Scientist: The target is fructose PTS transporter subunit IIA from Bacillota, possibly just one domain of it.

Target sequence: MNELLNEQTTFLDVDEKDKDGILKFISHKAKLLDITDDEDALYHDFLEREKEFSTGLQDGFAIPHARTDNVKKVTVMFLRNKNSIDWQTLDDKPVKYIFALLVPKQSAGDVHLKMISSLATALLEDEFKDTIISSNDKAELTRYILKMMEEEN

Starting binder: MLFEFYKRYIEIAEQLDDEDLSEEAKEARKRLEEAEERLEKAEAEFEEDPDEDAEEELEKAEEELHIAIIAFDFHIPQDFKEIVKKQ

Here is the predicted structure of the unmutated complex.
């Protein structure tokens, strides 16, 4: 299945201590799923993007992302970390819920970028965030997120 | 710091010609410009009368601009970012 987000890229039991740990986790999983050939390079791509401006949002959410030659295909990962961690968010609250966006450098006009934009728009809605926060079913959560990414707003 | 990053993306958006952009990139640019205007208005209103409603609007405007920047960044050619940085 070549869906942008699936159960193999949905992680509900992540146990990392800080932002660096989360970014390394994402990069390692990308290597295991053949989304990247070089997890260390991808990790540094995430770090360079974080230097431009923090990817921490509000209400416990972050959206780390990288547009890079080190990504083979557009991928979305969802992570729920065991503990809330500092991510320099807009509301100064720690982060527990992470959407990682992995995008090849040569992807302008890719139909999947519309789905990523829909996800970003959904993150402005309290109902979407509340549903994510309250869900404990991996399959349900994956389907819900993918459905929201397929809706045009 | 966040304000400085907004300025860079606004400069990029202003320098891109419509013929270099997909329809999605043009829509993202429009949303970015609208989000910037919303934030400027929210900041001015908060400075004039800092109450709970003004603070809530400021927070919403900041999040909307942040999201608009992310969406815009995914739809533009990366080479344009390098060109703008050299100016």
């Amino acid at each position: 299945m070549n869906e942008l987000l699936n159960e193999q890229t949905t992680f509900l039991d992540v146990d990392e201590k800080d932002k660096d740990g989360i970014l390394k986790f994402i990069s390692h999983k990308a290597k295991l799923l053949d989304i990247t050939d070089d997890e260390d390079a991808l990790y540094h791509d995430f770090l360079e993007r974080e230097k431009e401006f923090s990817t921490g949002l509000q209400d416990g959410f972050a959206i780390p992302h990288a547009r890079t030659d080190n990504v083979k295909k557009v991928t979305v990962m969802f992570l729920r970390n065991k503990n809330s961690i500092d991510w320099q968010t807009l509301d100064d609250k720690p982060v527990k819920y992470i959407f990682a966006l992995l995008v090849p450098k040569q992807s302008a006009g890719d139909v999947h970028l519309k789905m990523i934009s829909s996800l970003a728009t959904a993150l402005l809605e309290d109902e979407f965030k509340d549903t994510i926060i309250s869900s404990n079913d991996k399959a349900e959560l994956t389907r819900y997120i993918l459905k929201m990414m397929e809706e045009e707003n | 710091m966040l304000f400085e990053f907004y300025k860079r993306y606004i400069e990029i958006a202003e320098q891109l010609d419509d013929e270099d952009l997909s329809e999605e990139a043009k829509e993202a640019r429009k949303r970015l410009e609208e989000a910037e205007e919303r934030l400027e208005k929210a900041e001015a209103e908060f400075e004039e009368d800092p109450d709970e409603d003004a603070e809530e609007e400021l927070e919403k405007a900041e999040e909307e601009l942040h999201i608009a920047i992310i969406a815009f960044d995914f739809h533009i050619p990366q080479d344009f970012k390098e060109i703008v940085k050299k100016q």

Colleague: All structures and binding outcomes here come from prediction, not measurement.

Scientist: The first step combines binder edits D73H and I76V. What do the original residues touch?

Colleague: D73, in helix 3, grazes target R49 and R67, while loop residue I76 makes a backbone hydrogen bond to R67. Predicted affinity falls sharply, and no reliable complex emerges. Removing an acid near arginines may hurt, but either edit could be responsible.

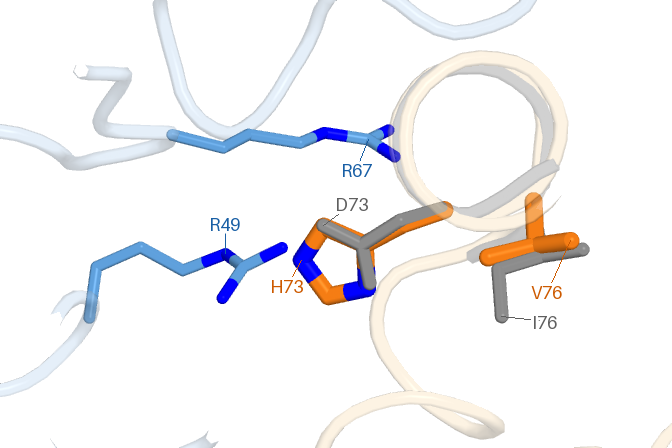
D73H and I76V are overlaid on the parent's pose near target R49 and R67, with old side chains gray, new ones orange and target residues blue. Throughout, dashed lines are the polar contacts of just the one model drawn; the text goes by what most predictions agree on, which may be fewer bonds.

Scientist: What about Y9F with F74H?

Colleague: Binder Y9 hydrogen-bonds to target E52 and rests against F53. Binder F74 contacts target H65, L101, V103 and I116, and its backbone bonds to R67. The variant underperforms in silico, with no trustworthy placement. Losing the tyrosine hydroxyl or putting a polar ring in a greasy pocket could explain it.

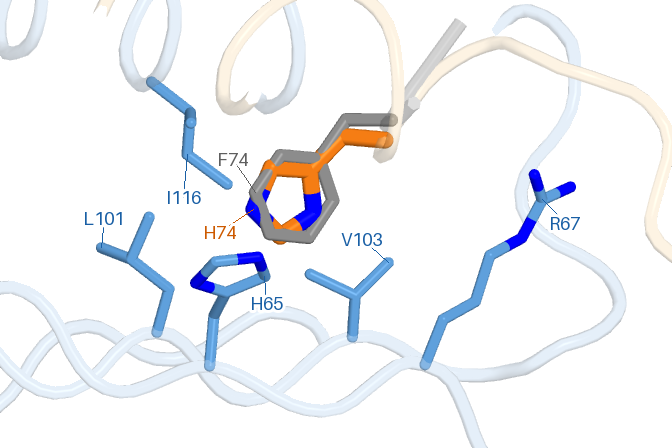
F74H is shown with target H65, R67, L101, V103 and I116.

Scientist: And K41A, K60R and D73H?

Colleague: Neither lysine has a lasting target contact, and D73 skirts the target's arginines. Predicted affinity falls, and the binding geometry is uncertain. Suspicion rests on D73H, though it isn't isolated.

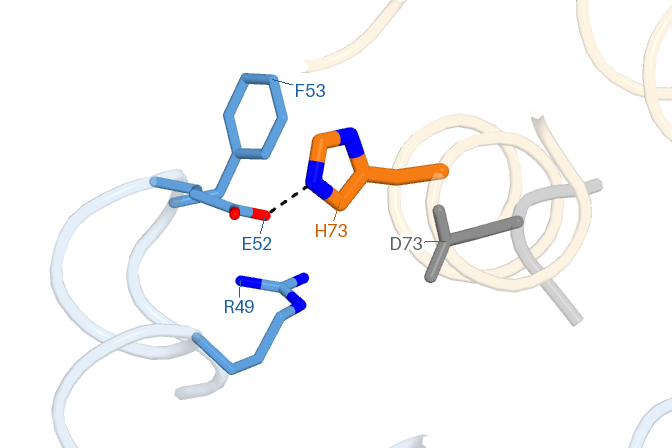
D73H appears beside target R49, E52 and F53.

Scientist: How do F74V and H75L fare?

Colleague: F74 occupies that greasy pocket, while binder H75 touches target L113 and hydrogen-bonds to S117. This pair outperforms in silico and becomes the parent sequence. V74 retains target H65, V103, I116 and the R67 bond; L75 keeps L113 and adds a backbone bond to R67. Binder K81 loses its salt bridge to target E52, but binder R31, H66 and I70 gain contacts. These aliphatic side chains may let the helix seat better.

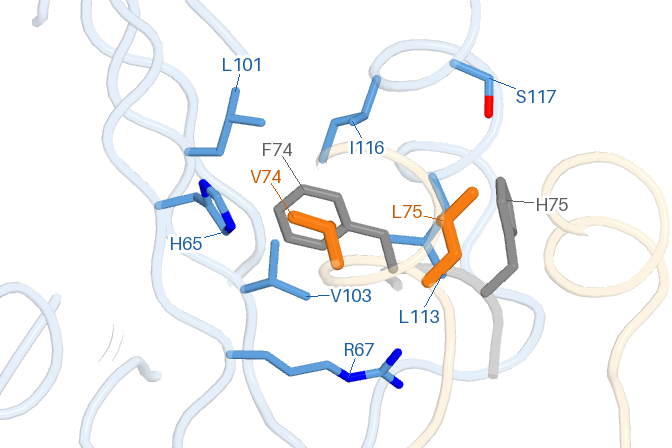
F74V and H75L are drawn with target H65, R67, V103, L113, I116 and S117.

Scientist: What happens with R8H and E62Q?

Colleague: Binder R8 has no regular partner, and E62 only brushes target L90. Predicted affinity is essentially unchanged, so the parent sequence stays. The replacements are equally peripheral, which probably explains it.

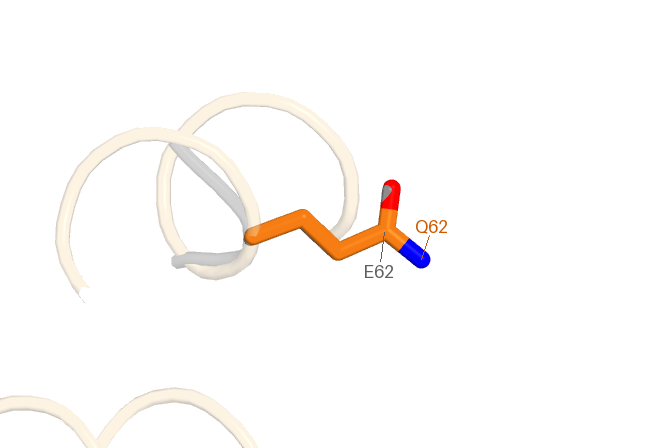
E62Q is shown with no target residue near enough to draw.

Scientist: Take H66L, I76V and Q78G.

Colleague: Binder H66 lies against target F53, L57 and L90, hydrogen-bonding to the backbone of S54 and G56. In the binder's loop, I76 bonds to target R67 and Q78 touches K105. Predicted affinity rises, and all three edits carry forward. L66 keeps the nonpolar contacts without the hydrogen bonds, V76 keeps its backbone bond, and G78 just grazes R67. Binder D73 now meets target H65. Leucine plausibly suits the hydrophobic patch, but the credit can't be divided.

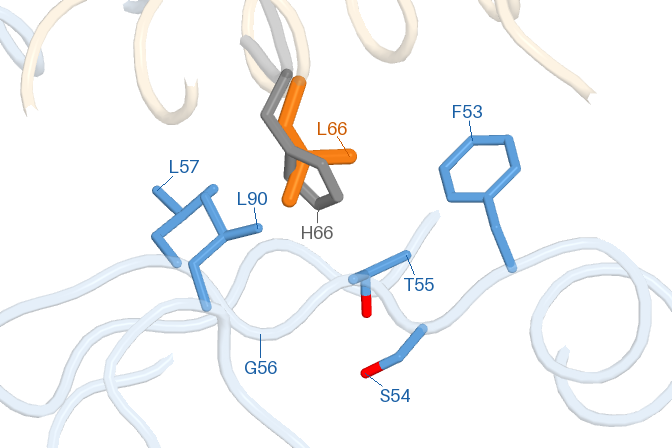
H66L is shown among target F53, S54, G56, L57 and L90.

Scientist: How about E19P, A71L and D73H?

Colleague: Binder loop residue E19 has no stable contact, and A71 lightly touches target A120. D73 now forms a salt bridge with target R49 and a hydrogen bond with H65. The variant underperforms badly in silico and finds no dependable pose. Histidine would forfeit the charge pair, though leucine crowding or a proline-distorted loop could contribute.

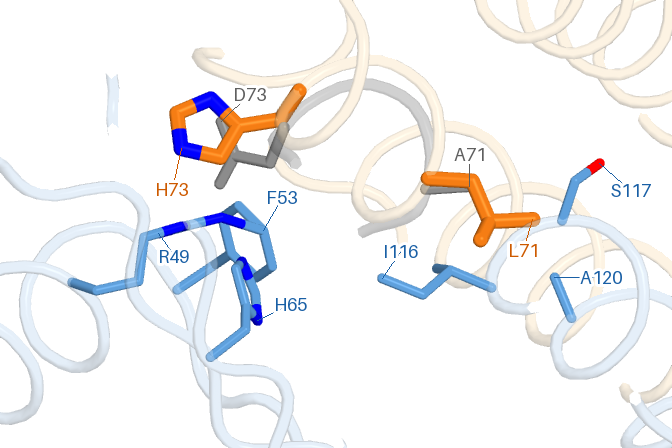
D73H and A71L are overlaid on the parent's pose near target R49, H65 and A120.

Scientist: And the conservative pair K60R and E62D?

Colleague: Binder K60 lacks a steady partner, and E62 skims target L90. Predicted affinity falls. R60 gains a salt bridge to target D126 and D62 still skims L90, but binder R31 loses target A120 and binder L75 loses I116. Those losses, or aspartate's weaker helix preference, may outweigh the bridge.

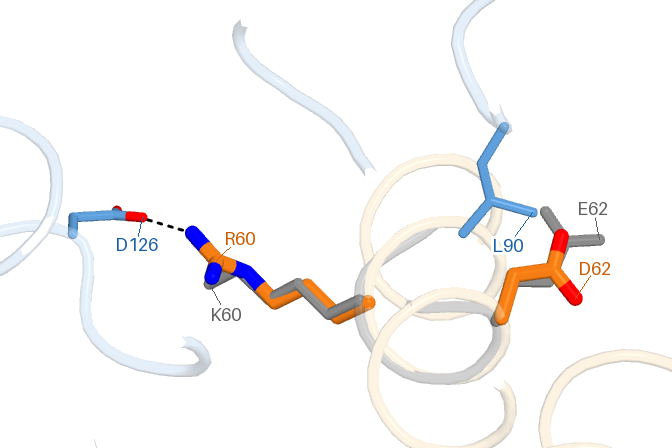
K60R and E62D appear with target L90 and D126.

Scientist: What do E24I and I69V do?

Colleague: E24, in binder helix 2, lies against target L113 and K114; I69, in helix 3, meets target F53. The variant outperforms in silico and is the new parent sequence. I24 keeps both neighbors and adds target G109, and V69 retains F53, although binder V76 loses its R67 bond. Isoleucine may cover this largely nonpolar surface better, but neither edit appears alone.

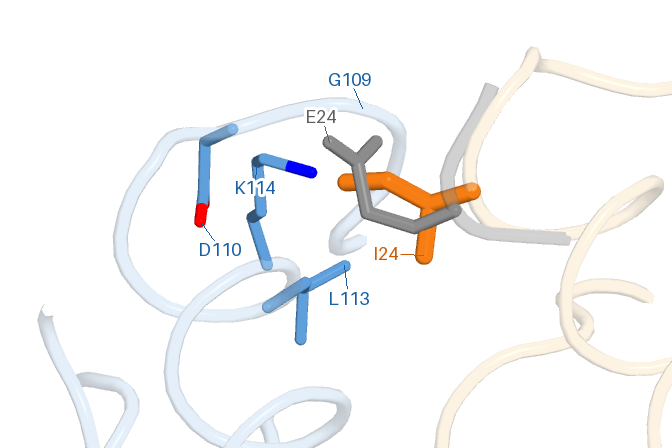
E24I is drawn with target G109, D110, L113 and K114.

Scientist: Suppose E63L accompanies D73H.

Colleague: Binder E63 touches target L57, hydrogen-bonds to Q58's backbone and pairs with K129, despite the nearby acid D59. D73 holds target R49 and H65. Predicted affinity falls steeply. L63 contacts target L57, Q58, L90 and L124, while H73 merely rests against R49. Both salt bridges and their accompanying hydrogen bonds vanish, and nonpolar contact apparently can't compensate.

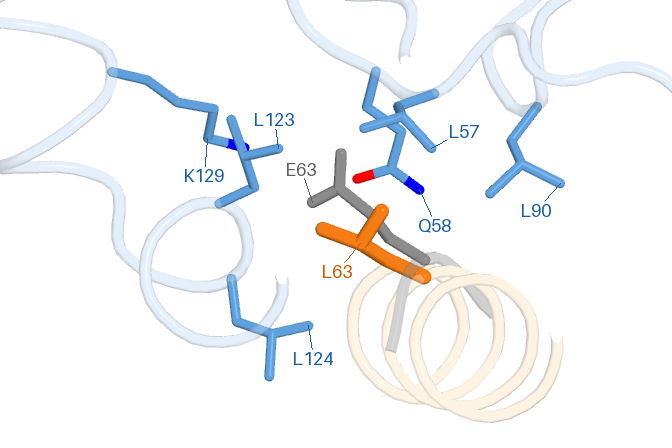
E63L is shown with target L57, Q58, L90, L124 and K129.

Scientist: What of L2I, E63K and L66F?

Colleague: Binder L2 touches target L90, E63 pairs with target K129, and L66 sits against target F53, L57 and L90. In silico, this set underperforms. I2 loses contact, K63 brings positive charge near K129, and F66 trades F53 for target T55 and G56. Repulsion and excess bulk are both plausible causes.

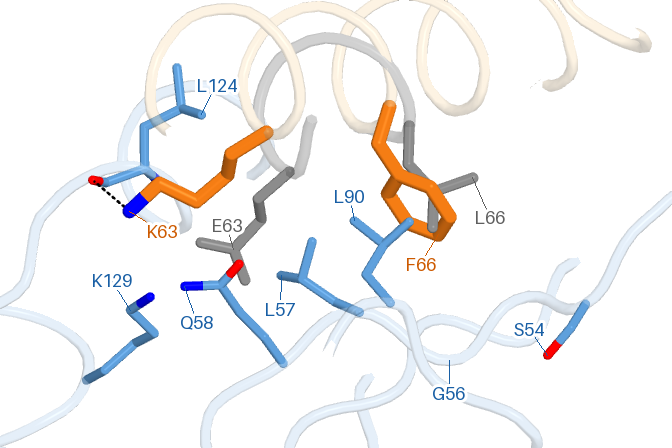
L66F and E63K appear with target G56, L57, Q58, L90 and K129.

Scientist: And E62D with E63L?

Colleague: E62 is marginal, near target L90, whereas E63 bonds to target Q58 and K129. Predicted affinity falls. D62 stays marginal, and L63 swaps those bonds for contact with target L90 and L124. That exchange looks costly, though E62D also appears in an earlier losing step.

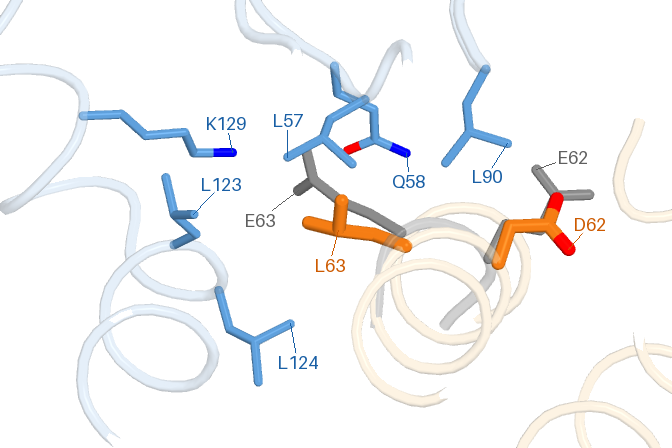
E63L and E62D are drawn with target L57, Q58, L90, L124 and K129.

Scientist: What if D73H comes with K86A?

Colleague: D73 engages target R49 and H65; K86, in binder helix 4, has no persistent contact. The pair underperforms by a wide margin in silico, with no credible docking arrangement. Since K86 lies outside the interface, losing the aspartate is the likelier cause.

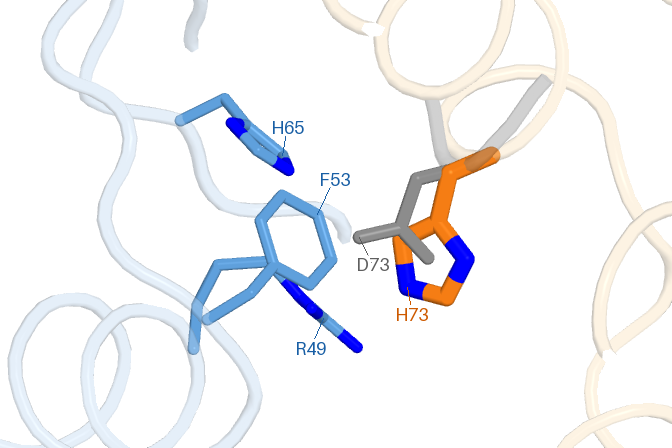
D73H is overlaid on the parent's pose beside target R49, F53 and H65.

Scientist: How does F5K with E63L compare?

Colleague: F5, in binder helix 1, leans on target F53, and E63 bridges to target K129. There is a large fall in predicted affinity. K5 makes no lasting contact and L63 again lacks the bridge. Binder Y6 reaches F53 instead, while binder I24 loses target L113 and K114. Removing the aromatic contact probably compounds the lost charge pair.

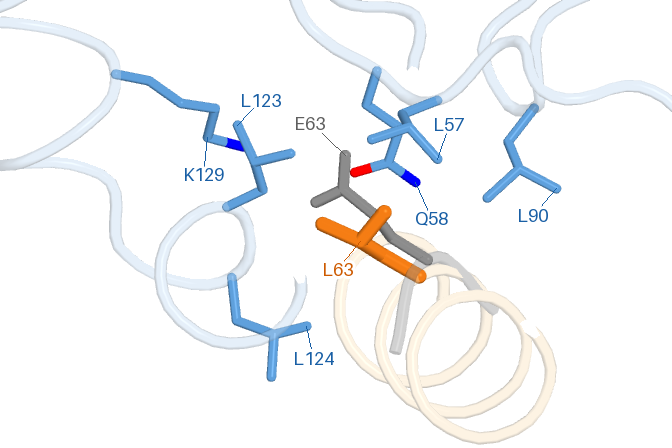
E63L is shown among target L57, Q58, L90, L124 and K129.

Scientist: And I67E with V76G?

Colleague: Binder I67 nestles among target L57, A120, L123 and L124, while V76 only brushes target R67. Predicted affinity falls heavily, and the binder has no convincing placement. Burying a charge among leucines is the likely problem, though glycine could also loosen the loop.

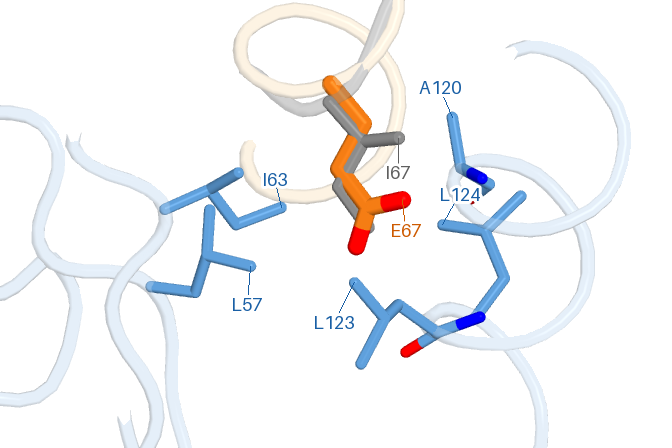
I67E appears with target L57, I63, A120, L123 and L124.

Scientist: What about K60R, E63L and D73H together?

Colleague: In this parent sequence, binder K60, E63 and D73 form salt bridges with target D126, K129 and R49, respectively. The variant underperforms in silico. R60 keeps D126 and bonds to target L124's backbone, though it nears positive K129. L63 and H73 keep contact but lose their bridges. The fall is smaller than with E63L and D73H alone, so arginine may partly compensate here.

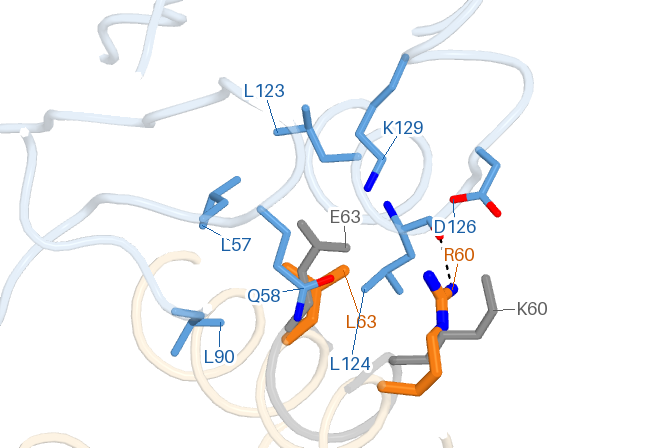
E63L and K60R are drawn with target L57, Q58, L124, D126 and K129.

Scientist: Which design is best overall?

Colleague: The one carrying E24I, H66L, I69V, F74V, H75L, I76V and Q78G. It far outperforms the start in silico, with a confidently predicted interface.

Final binder: MLFEFYKRYIEIAEQLDDEDLSEIAKEARKRLEEAEERLEKAEAEFEEDPDEDAEEELEKAEEELLIAVIAFDVLVPGDFKEIVKKQ

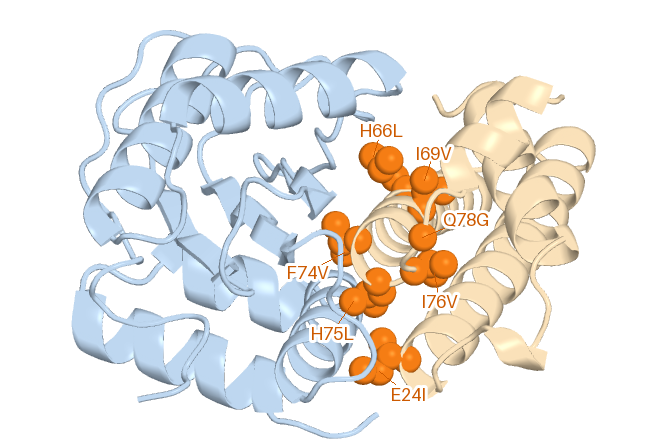
The final complex shows the target in pale blue, the binder in pale orange and the changed side chains as orange spheres.

Scientist: So what does this target want from a binder?

Colleague: The predictions favor a nonpolar face on helix 3. Binder L66, I67, V69 and I70 cover the patch around target F53, L57 and L124, while V74 and L75 reach target H65, L101, L113 and I116. From the other helices, aromatic F5 and Y9 meet target F53, I24 covers L113, and R31 hydrogen-bonds to S117 and T121.

They also favor acids flanking that face: binder D73 for target R49 and H65, and binder E63 for target Q58 and K129. Every variant replacing either loses predicted affinity. Other changes to avoid, with less evidence, are charge at binder positions 5 and 67, histidine at 74 and phenylalanine at 66. Since the edits always come in groups, these single-position preferences remain inferences.